# Tuning an antibody Fv against a Flavobacterium DUF1573 protein

The surface this Fv covers is made mostly of loops, with exposed leucines, isoleucines and prolines flanked by a few polar and charged residues. It belongs to a DUF1573 domain-containing protein from Flavobacterium, and the sequence shown may be just one domain. All structures and binding outcomes here are computed predictions, and none has been tested experimentally.

Target: MNFAQSGAKIEFLNKDNTIDFGTIFKEKDSGIRFFEFRNTGDLPLIISNVQSTCSCMVFSKPTEPILPGKTGKIEVKYNLTQGTIRKTITVESNAINYDNGKIPLKVKGEVIK

Starting Fv: VH: QVQLVQSGAEVKKPGSSVKVSCKASGGNINDYIISWVRQAPGQGLEWMGWIIAIFGLTNYAQKFQGRVIITADESSNTAYMELNSLKSEDTAVYYCAKSRIRLVNDDYLYFDYYFDIWGQGTMVTVSS VL: DIVLTQTPLSLPVSLGDQASISCRSSQSLSSSIFGNNLHWYLQKPGQSPKLLIYKVSNRFSGVPDRFSGSGSGTDFTLKISRVEAEDLGVYFCSQISLSFVYTFGAGTKLELK

Folding the sequences together gives this model.
């Protein structure tokens, strides 16, 4: 039923597709972390969008295609407010190893003061 | 002054194969993506596939998957398109066309997503 | 594959007329990392296609300023302010998808009445 397919594929290097901020102090942490990934496919990988349902994060993503075998990163800047971090990020891509090229990522942690 | 010069017209029988060449002059083929586009008589343009010459990395239109092979040879500065199992409906003019490519940081491609230079075309006639 | 629908398929004109050609895409082109990656080519009788307009509105080198392109999303237009004899031929729009697949519109033949 399935043919061998040429295409981009994405694998994130972060354990369980998660950034864990741990316990951090609001005034001592930048709120900046990176999701690192590799293109494990045989065509260039495009990150077309990175989003979440909250306005608590700002993202920076590669603007150019990533070659087969090469790596890239997505910067997450979390607007730190006291309390629990538990959010889902959706990465949109041309990767063929995820349904519709959409990858769920997680951020978790705890912000003190 | 980059030019793309293609091989001459060919007449083929159904079931055979054709291999069309596209030689770059005035530039280095490793700086290009070479696409192949065909045009049946009186018809529009149909993209067949491309090669990123420096890496030999190819992508084919689904319609041609399994029948088309696109290659590049750095030493002759030439790209090739081979179309197998020819049918009468493959009668067309076959063009090569280029887009510019630039490697950024060894990790990223920057390339133009349009064809700035086209070859003169190669007529391939498939008749029984 | 993204389908590009050109209208009209034939456009009879008199020299000096204004001409307008439409290209409509089956999907929005504005949400791609490529941006609005809609391009126009002119194929004069007996010749190879030649680039006319790239990225919606940018005239390629040597293209007269009577040619202009506009549009976004799914709807794109090529205009010729005063048709000259050298403008006769077939106009094609094209785009590249996130899977690096190119498609062309069916073409619009600009011809004398």
């Amino acid at each position: 039923m399935n043919f061998a397919q040429s295409g981009a594929k994405i694998e994130f290097l972060n354990k369980d597709n998660t950034i864990d901020f741990g316990t951090i102090f609001k005034e001592k942490d930048s709120g900046i972390r990176f999701f690192e990934f590799r293109n494990t496919g045989d065509l260039p990988l495009i990150i077309s969008n990175v989003q979440s349902t909250c306005s608590c994060m700002v993202f920076s993503k590669p603007t150019e295609p990533i070659l087969p075998g090469k790596t890239g990163k997505i910067e997450v800047k979390y607007n730190l407010t006291q309390g629990t971090i538990r959010k889902t990020i959706t990465v949109e891509s041309n990767a063929i190893n995820y349904d519709n090229g959409k990858i769920p990522l997680k951020v978790k942690g705890e912000v003190i003061k | 002054q980059v030019q793309l010069v293609q091989s001459g017209a060919e007449v083929k029988k159904p079931g055979s194969s054709v291999k069309v060449s596209c030689k770059a002059s005035g530039g280095n083929i490793n700086d290009y993506i070479i696409s192949w586009v065909r045009q049946a008589p009186g018809q529009g343009l149909e993209w067949m596939g491309w090669i990123i010459a420096i890496f030999g990395l190819t992508n084919y239109a689904q319609k041609f998957q399994g029948r088309v092979i696109i290659t590049a040879d750095e030493s002759s500065n030439t790209a090739y398109m081979e179309l197998n199992s020819l049918k009468s409906e493959d009668t067309a003019v076959y063009y090569c066309a280029k887009s510019r490519i630039r490697l950024v940081n060894d990790d990223y491609l920057y390339f133009d997503y349009y064809f700035d230079i086209w070859g003169q075309g190669t007529m391939v006639t498939v008749s029984s | 594959d993204i389908v590009l629908t050109q209208t009209p398929l034939s456009l009879p004109v008199s020299l000096g007329d204004q001409a307008s050609i439409s290209c409509r895409s089956s999907q929005s082109l504005s949400s791609s990392i490529f941006g609005n990656n809609l391009h126009w080519y002119l194929q004069k009788p007996g010749q190879s296609p030649k680039l006319l307009i790239y990225k919606v509105s940018n005239r390629f080198s040597g293209v007269p300023d009577r040619f202009s392109g506009s549009g976004s999303g799914t709807d794109f237009t090529l205009k010729i302010s005063r048709v000259e004899a050298e403008d006769l031929g077939v106009y094609f729009c094209s785009q590249i998808s996130l899977s690096f697949v190119y498609t062309f519109g069916a073409g619009t033949k600009l011809e004398l009445k």

HC and LC mark the binder's heavy and light chains, and residues without either label belong to the target. Numbering runs sequentially along each chain rather than following an antibody scheme.

At the start, CDR-H3 lies along the target stretch from P62 to K70, making backbone hydrogen bonds with P65 and L67. CDR-H2 covers L43, P44, L67 and P68, while CDR-L1 and CDR-L3 gather around I46. Each variant is built on and compared with the parent, meaning the best design so far.

## 1. HC F111→L

HC F111, in CDR-H3, makes no consistent contact with the target. Changing it to leucine is predicted to destabilize the complex, so the parent stays.

The leucine makes no steady contact either, but the backbone hydrogen bond between HC L109 and P65 disappears. The phenyl ring may help hold the loop in shape.

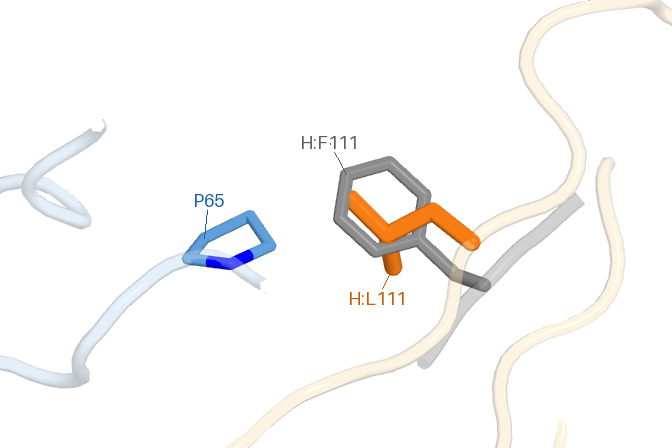
HC F111→L near target P65, with the old side chain in gray, the new one in orange and the target in blue. Throughout, dashed lines are the polar contacts of just the one model drawn; a bond that most other predictions lack is treated as absent in the text.

## 2. HC D107→P/Y113→L

Both edits are in CDR-H3. HC D107 rests against K70 and shares a backbone hydrogen bond with L67, while HC Y113 only grazes P65. The variant is a poorer predicted binder and is dropped.

The proline keeps both contacts and adds I66, but HC L113 has no steady partner and HC Y110 leaves E64. New contacts appear from HC W50 to L43 and, as a salt bridge, from HC D106 to K70. These gains evidently fall short, and either edit could be responsible.

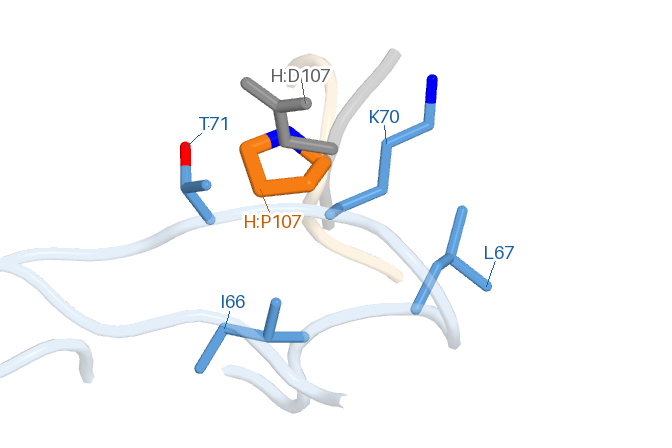
HC D107→P with target I66, L67, K70 and T71.

## 3. HC D107→N

Here the aspartate beside K70 and L67 becomes an amide of similar size. This is predicted to stabilize the complex, and the variant becomes the parent.

HC N107 keeps the old contacts, reaches T71 and hydrogen bonds to its backbone, although LC F100 loses touch with P65. Asparagine can donate a hydrogen bond where a charged aspartate cannot, which may matter more here than a negative charge near K70.

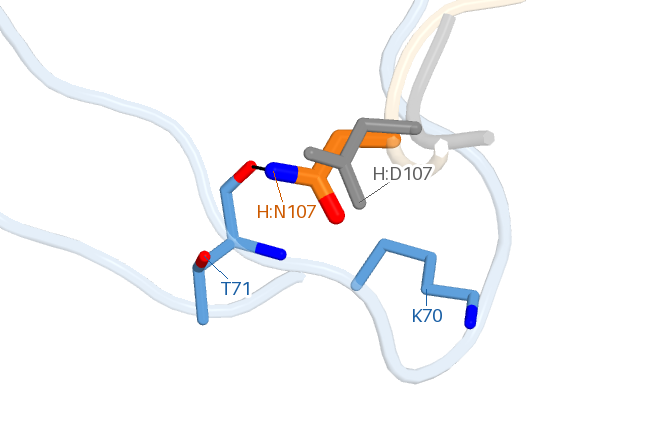
HC D107→N beside target K70 and T71.

## 4. HC L57→Y/N59→Q

In CDR-H2, HC L57 sits against P44 and P68, and HC N59 against L43. Enlarging both gives a poorer predicted binder, and neither edit is kept.

The glutamine still meets L43, but the tyrosine holds only P68. A flat ring may fit between the prolines less well than a branched leucine, though the edits are not tested separately.

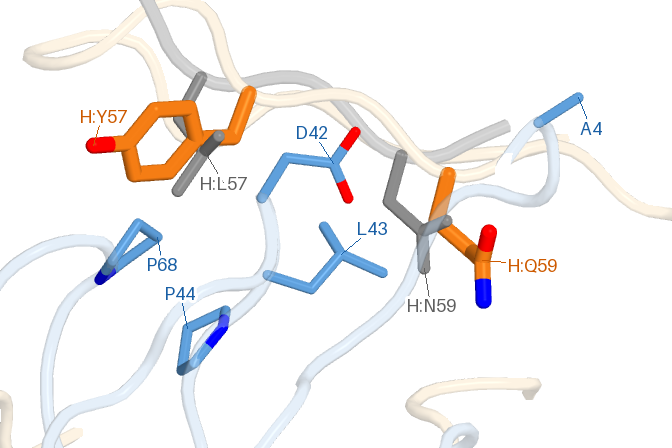
HC L57→Y/N59→Q with target D42, L43, P44 and P68.

## 5. HC L57→Y/LC F100→M

The same edit to the leucine on P44 and P68 now accompanies one in CDR-L3, where LC F100 covers P44 and I46. The pair is predicted to destabilize the complex and is set aside.

The tyrosine again touches only P68, and the methionine only P44. Each gives up a nonpolar contact, so both plausibly contribute.

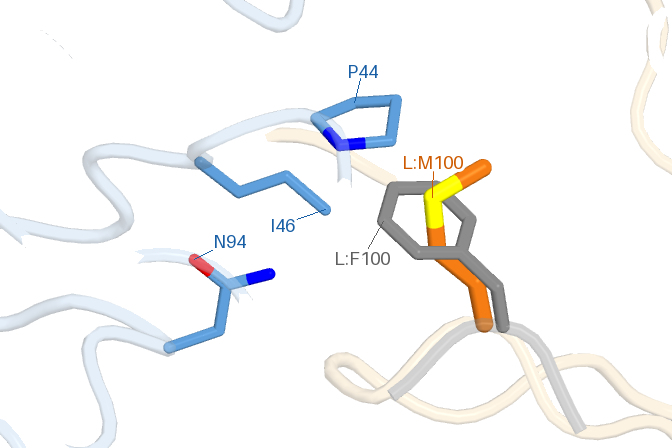
LC F100→M near target P44, I46 and N94.

## 6. HC L109→Y/LC S99→W

HC L109 lies against L67 and makes the backbone hydrogen bond to P65. LC S99, in CDR-L3, just brushes L43. With aromatics at both sites, the variant is a far poorer predicted binder, and the parent stands.

The complex cannot be modelled with confidence, so there are no new contacts to interpret. Crowding by either large ring is one possible cause.

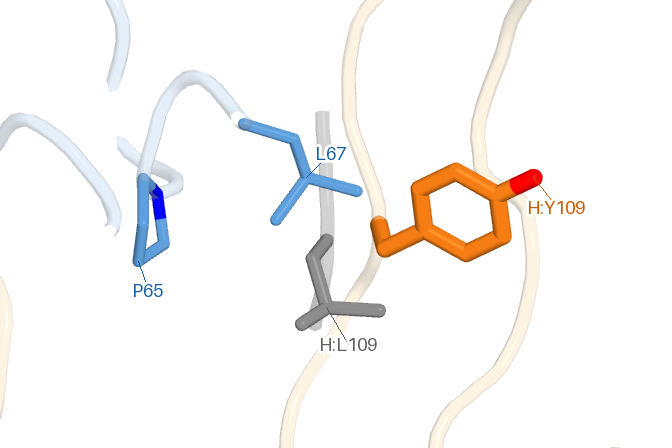
HC L109→Y with target P65 and L67.

## 7. HC F55→W

HC F55, in CDR-H2, rests on L67. Tryptophan here is predicted to destabilize the complex, so phenylalanine remains.

The larger ring touches the same residue and finds no new partner, while LC F100 regains P65. These contacts do not explain the decline.

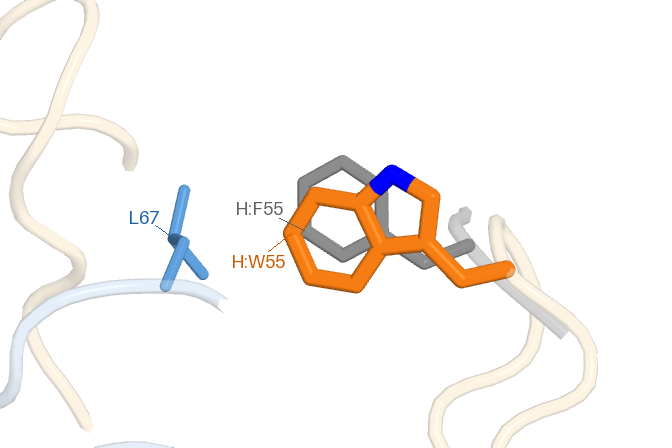
HC F55→W against target L67.

## 8. HC T58→I/LC F100→W

HC T58, in CDR-H2, has only slight contact with L43, and LC F100 covers P44 and I46. This variant is a better predicted binder, and both edits pass into the new parent.

HC I58 remains peripheral. LC W100 spreads over L43, P44, I46 and P65 and hydrogen bonds to the P44 backbone, and HC N107 gains another hydrogen bond to T71. An indole offers both a broad nonpolar face and an NH donor, which seems to suit this patch. Still, the improvement belongs to the pair, since neither edit is tried alone.

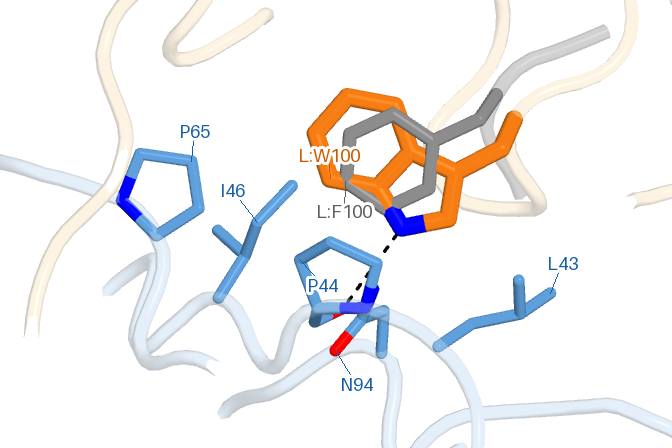
LC F100→W among target L43, P44, I46, P65 and N94.

## 9. HC L109→F

The leucine that contacts L67 and bonds to the P65 backbone becomes an aromatic. The edit is predicted to destabilize the complex and is not retained.

Phenylalanine still reaches L67, but the backbone bond is gone, as is the added hydrogen bond from HC N107 to T71. LC S32 picks up a bond to the S48 backbone. The ring probably keeps CDR-H3 from settling as closely as leucine allows.

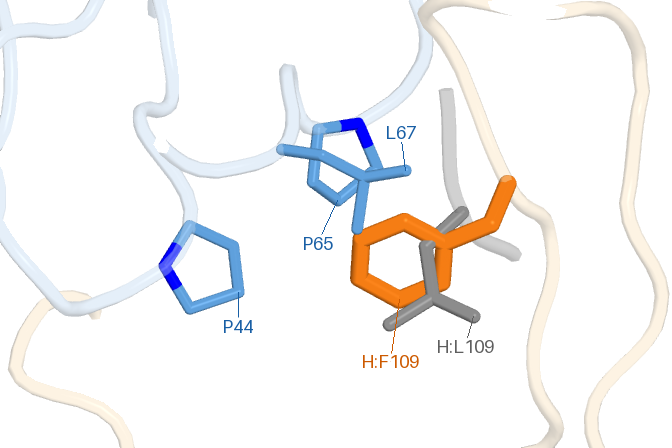
HC L109→F with target P44, P65 and L67.

## 10. HC L109→K

The same leucine, by P65 and L67, now becomes a positively charged residue. The result is a far poorer predicted binder, leaving the parent unchanged.

Lysine only skims E64 and keeps neither original contact. HC N107 also loses its hold on L67, K70 and the T71 backbone, despite gains from HC L57 to P44 and LC S32 to S48. A charge in this nonpolar spot likely unseats the neighboring part of the loop.

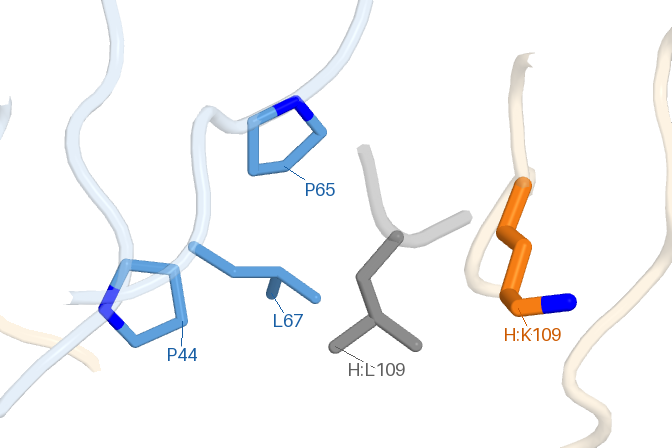
HC L109→K with target P44, P65 and L67.

## 11. HC I58→L

HC I58 sits at the fringe of the interface, just touching L43. Its isomer leaves predicted binding essentially unchanged, and the parent keeps isoleucine.

Leucine makes the same marginal contact, suggesting that the branching of this side chain matters little.

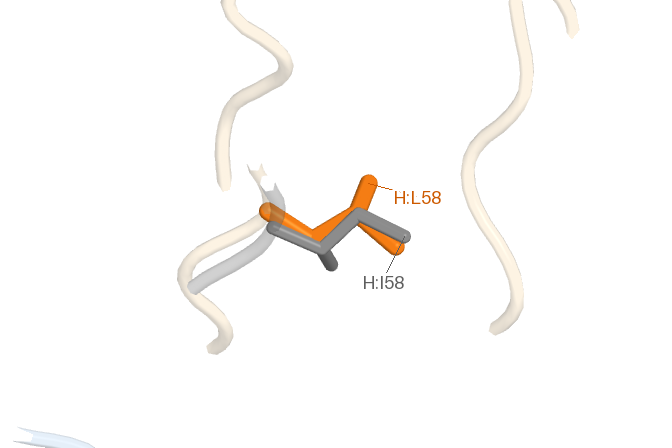
HC I58→L, with no target residue close enough to draw.

## 12. HC L57→Q

In the current parent, HC L57 contacts P68. Glutamine makes for a poorer predicted binder, so the edit is discarded.

It keeps P68 and hydrogen bonds to the D42 backbone. HC N107 trades a hydrogen bond to T71 for a packing contact, and HC Y108 reaches G72. The new polar bond may not repay the loss of a compact nonpolar side chain beside the prolines.

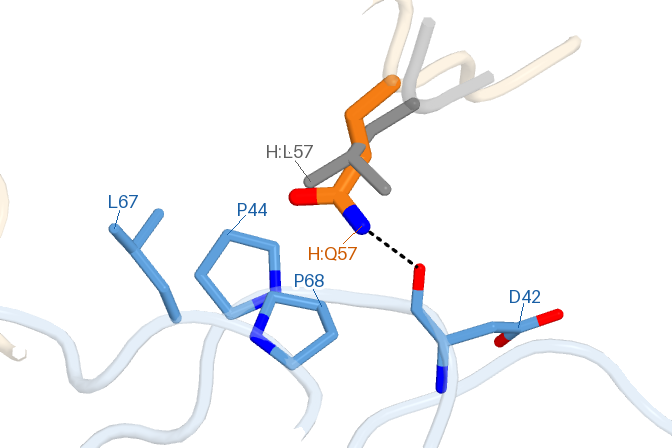
HC L57→Q with target D42, P44, L67 and P68.

## 13. HC D106→A/L109→T

HC D106 lightly touches L67 and K70, while HC L109 contacts L67 and bonds to the P65 backbone. Shrinking both is predicted to destabilize the complex, and the parent is retained.

Alanine makes no steady contact, and threonine only grazes E64 and L67. HC N107 again loses L67, K70 and the T71 backbone, although HC L57 gains P44 and HC F111 gains P65. The resemblance to the lysine variant points toward the missing leucine, but the alanine may contribute.

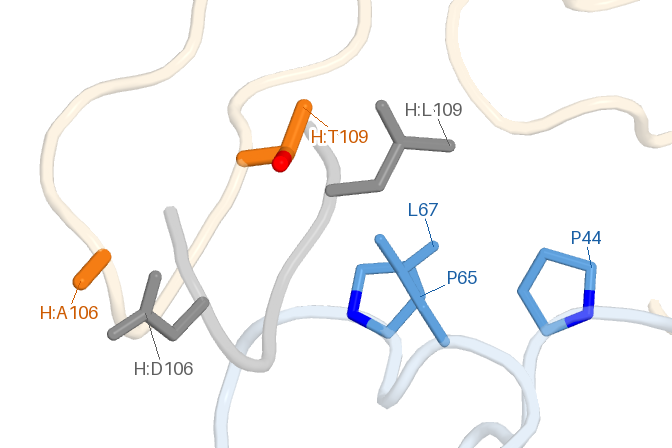
HC D106→A/L109→T near target P44, P65 and L67.

## 14. HC L109→R

Arginine replaces the leucine that sits by P65 and L67. This variant is a far poorer predicted binder and goes no further.

The binder shifts on the target, with arginine only brushing E64. HC N59 leaves L43 and HC N107 leaves L67 and K70, while HC F111 picks up P65. As with lysine, the nearby glutamate apparently cannot compensate for lost nonpolar fit and backbone pairing.

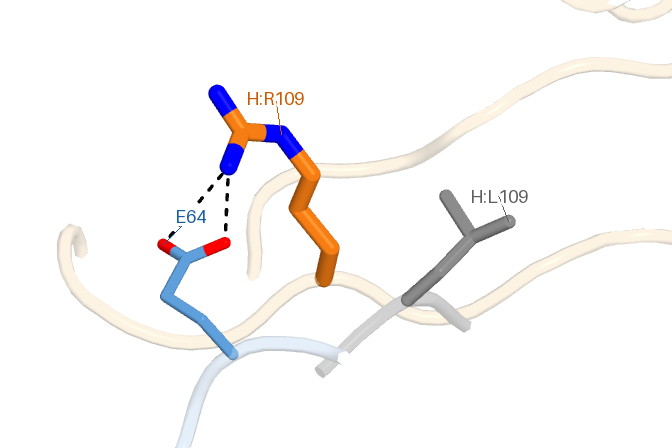
HC L109→R near target E64, with the old binder laid onto the new pose.

## 15. HC I33→S

HC I33, in CDR-H1, has no consistent target contact. Serine here is predicted to stabilize the complex, and the variant becomes the parent.

The serine makes no steady contact either, but HC L57 and HC L109 both gain P44, while HC N107 gives up its added hydrogen bond to T71. Removing bulk may let the neighboring loops close around P44.

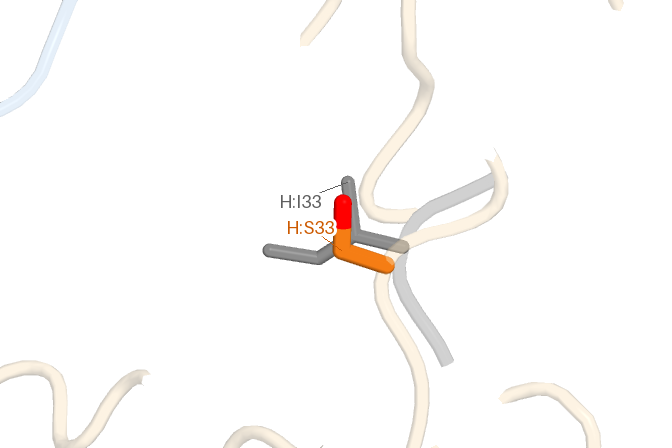
HC I33→S, with no target residue near enough to be shown.

## What this target wants

The best design combines HC I33→S/T58→I/D107→N with LC F100→W. It is a far better predicted binder than the start, with a confidently modelled interface.

Final Fv: VH: QVQLVQSGAEVKKPGSSVKVSCKASGGNINDYSISWVRQAPGQGLEWMGWIIAIFGLINYAQKFQGRVIITADESSNTAYMELNSLKSEDTAVYYCAKSRIRLVNDNYLYFDYYFDIWGQGTMVTVSS VL: DIVLTQTPLSLPVSLGDQASISCRSSQSLSSSIFGNNLHWYLQKPGQSPKLLIYKVSNRFSGVPDRFSGSGSGTDFTLKISRVEAEDLGVYFCSQISLSWVYTFGAGTKLELK

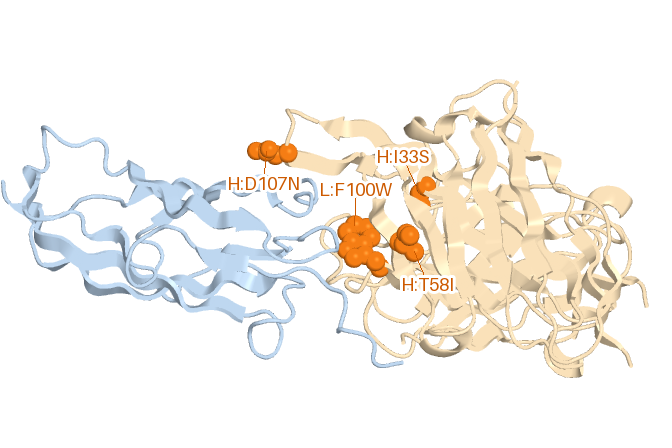
The whole final complex, with the target in pale blue, the binder in pale orange and side chains that differ from the start as orange spheres.

The predictions favor a CDR-H3 that pairs its backbone with target P65 and L67. Leucine at HC 109 outperforms every replacement tried, and asparagine at HC 107 adds a bond to the T71 backbone. Between them, HC Y108 covers P62, E64 and I66.

On the nonpolar patch, the favored design places LC W100 across L43, P44, I46 and P65, HC L57 against P44 and P68, and HC F55 on L67. LC I33, LC F34 and LC L98 surround I46, while HC W50 and HC N59 meet L43. Behind the interface, the predictions prefer a small serine at HC 33 and phenylalanine at HC 111, and accept isoleucine or leucine at HC 58.

They argue most strongly against a positive charge at HC 109. They also disfavor extra bulk there or at HC 55, and any added contact that comes at the expense of the CDR-H3 backbone pairing.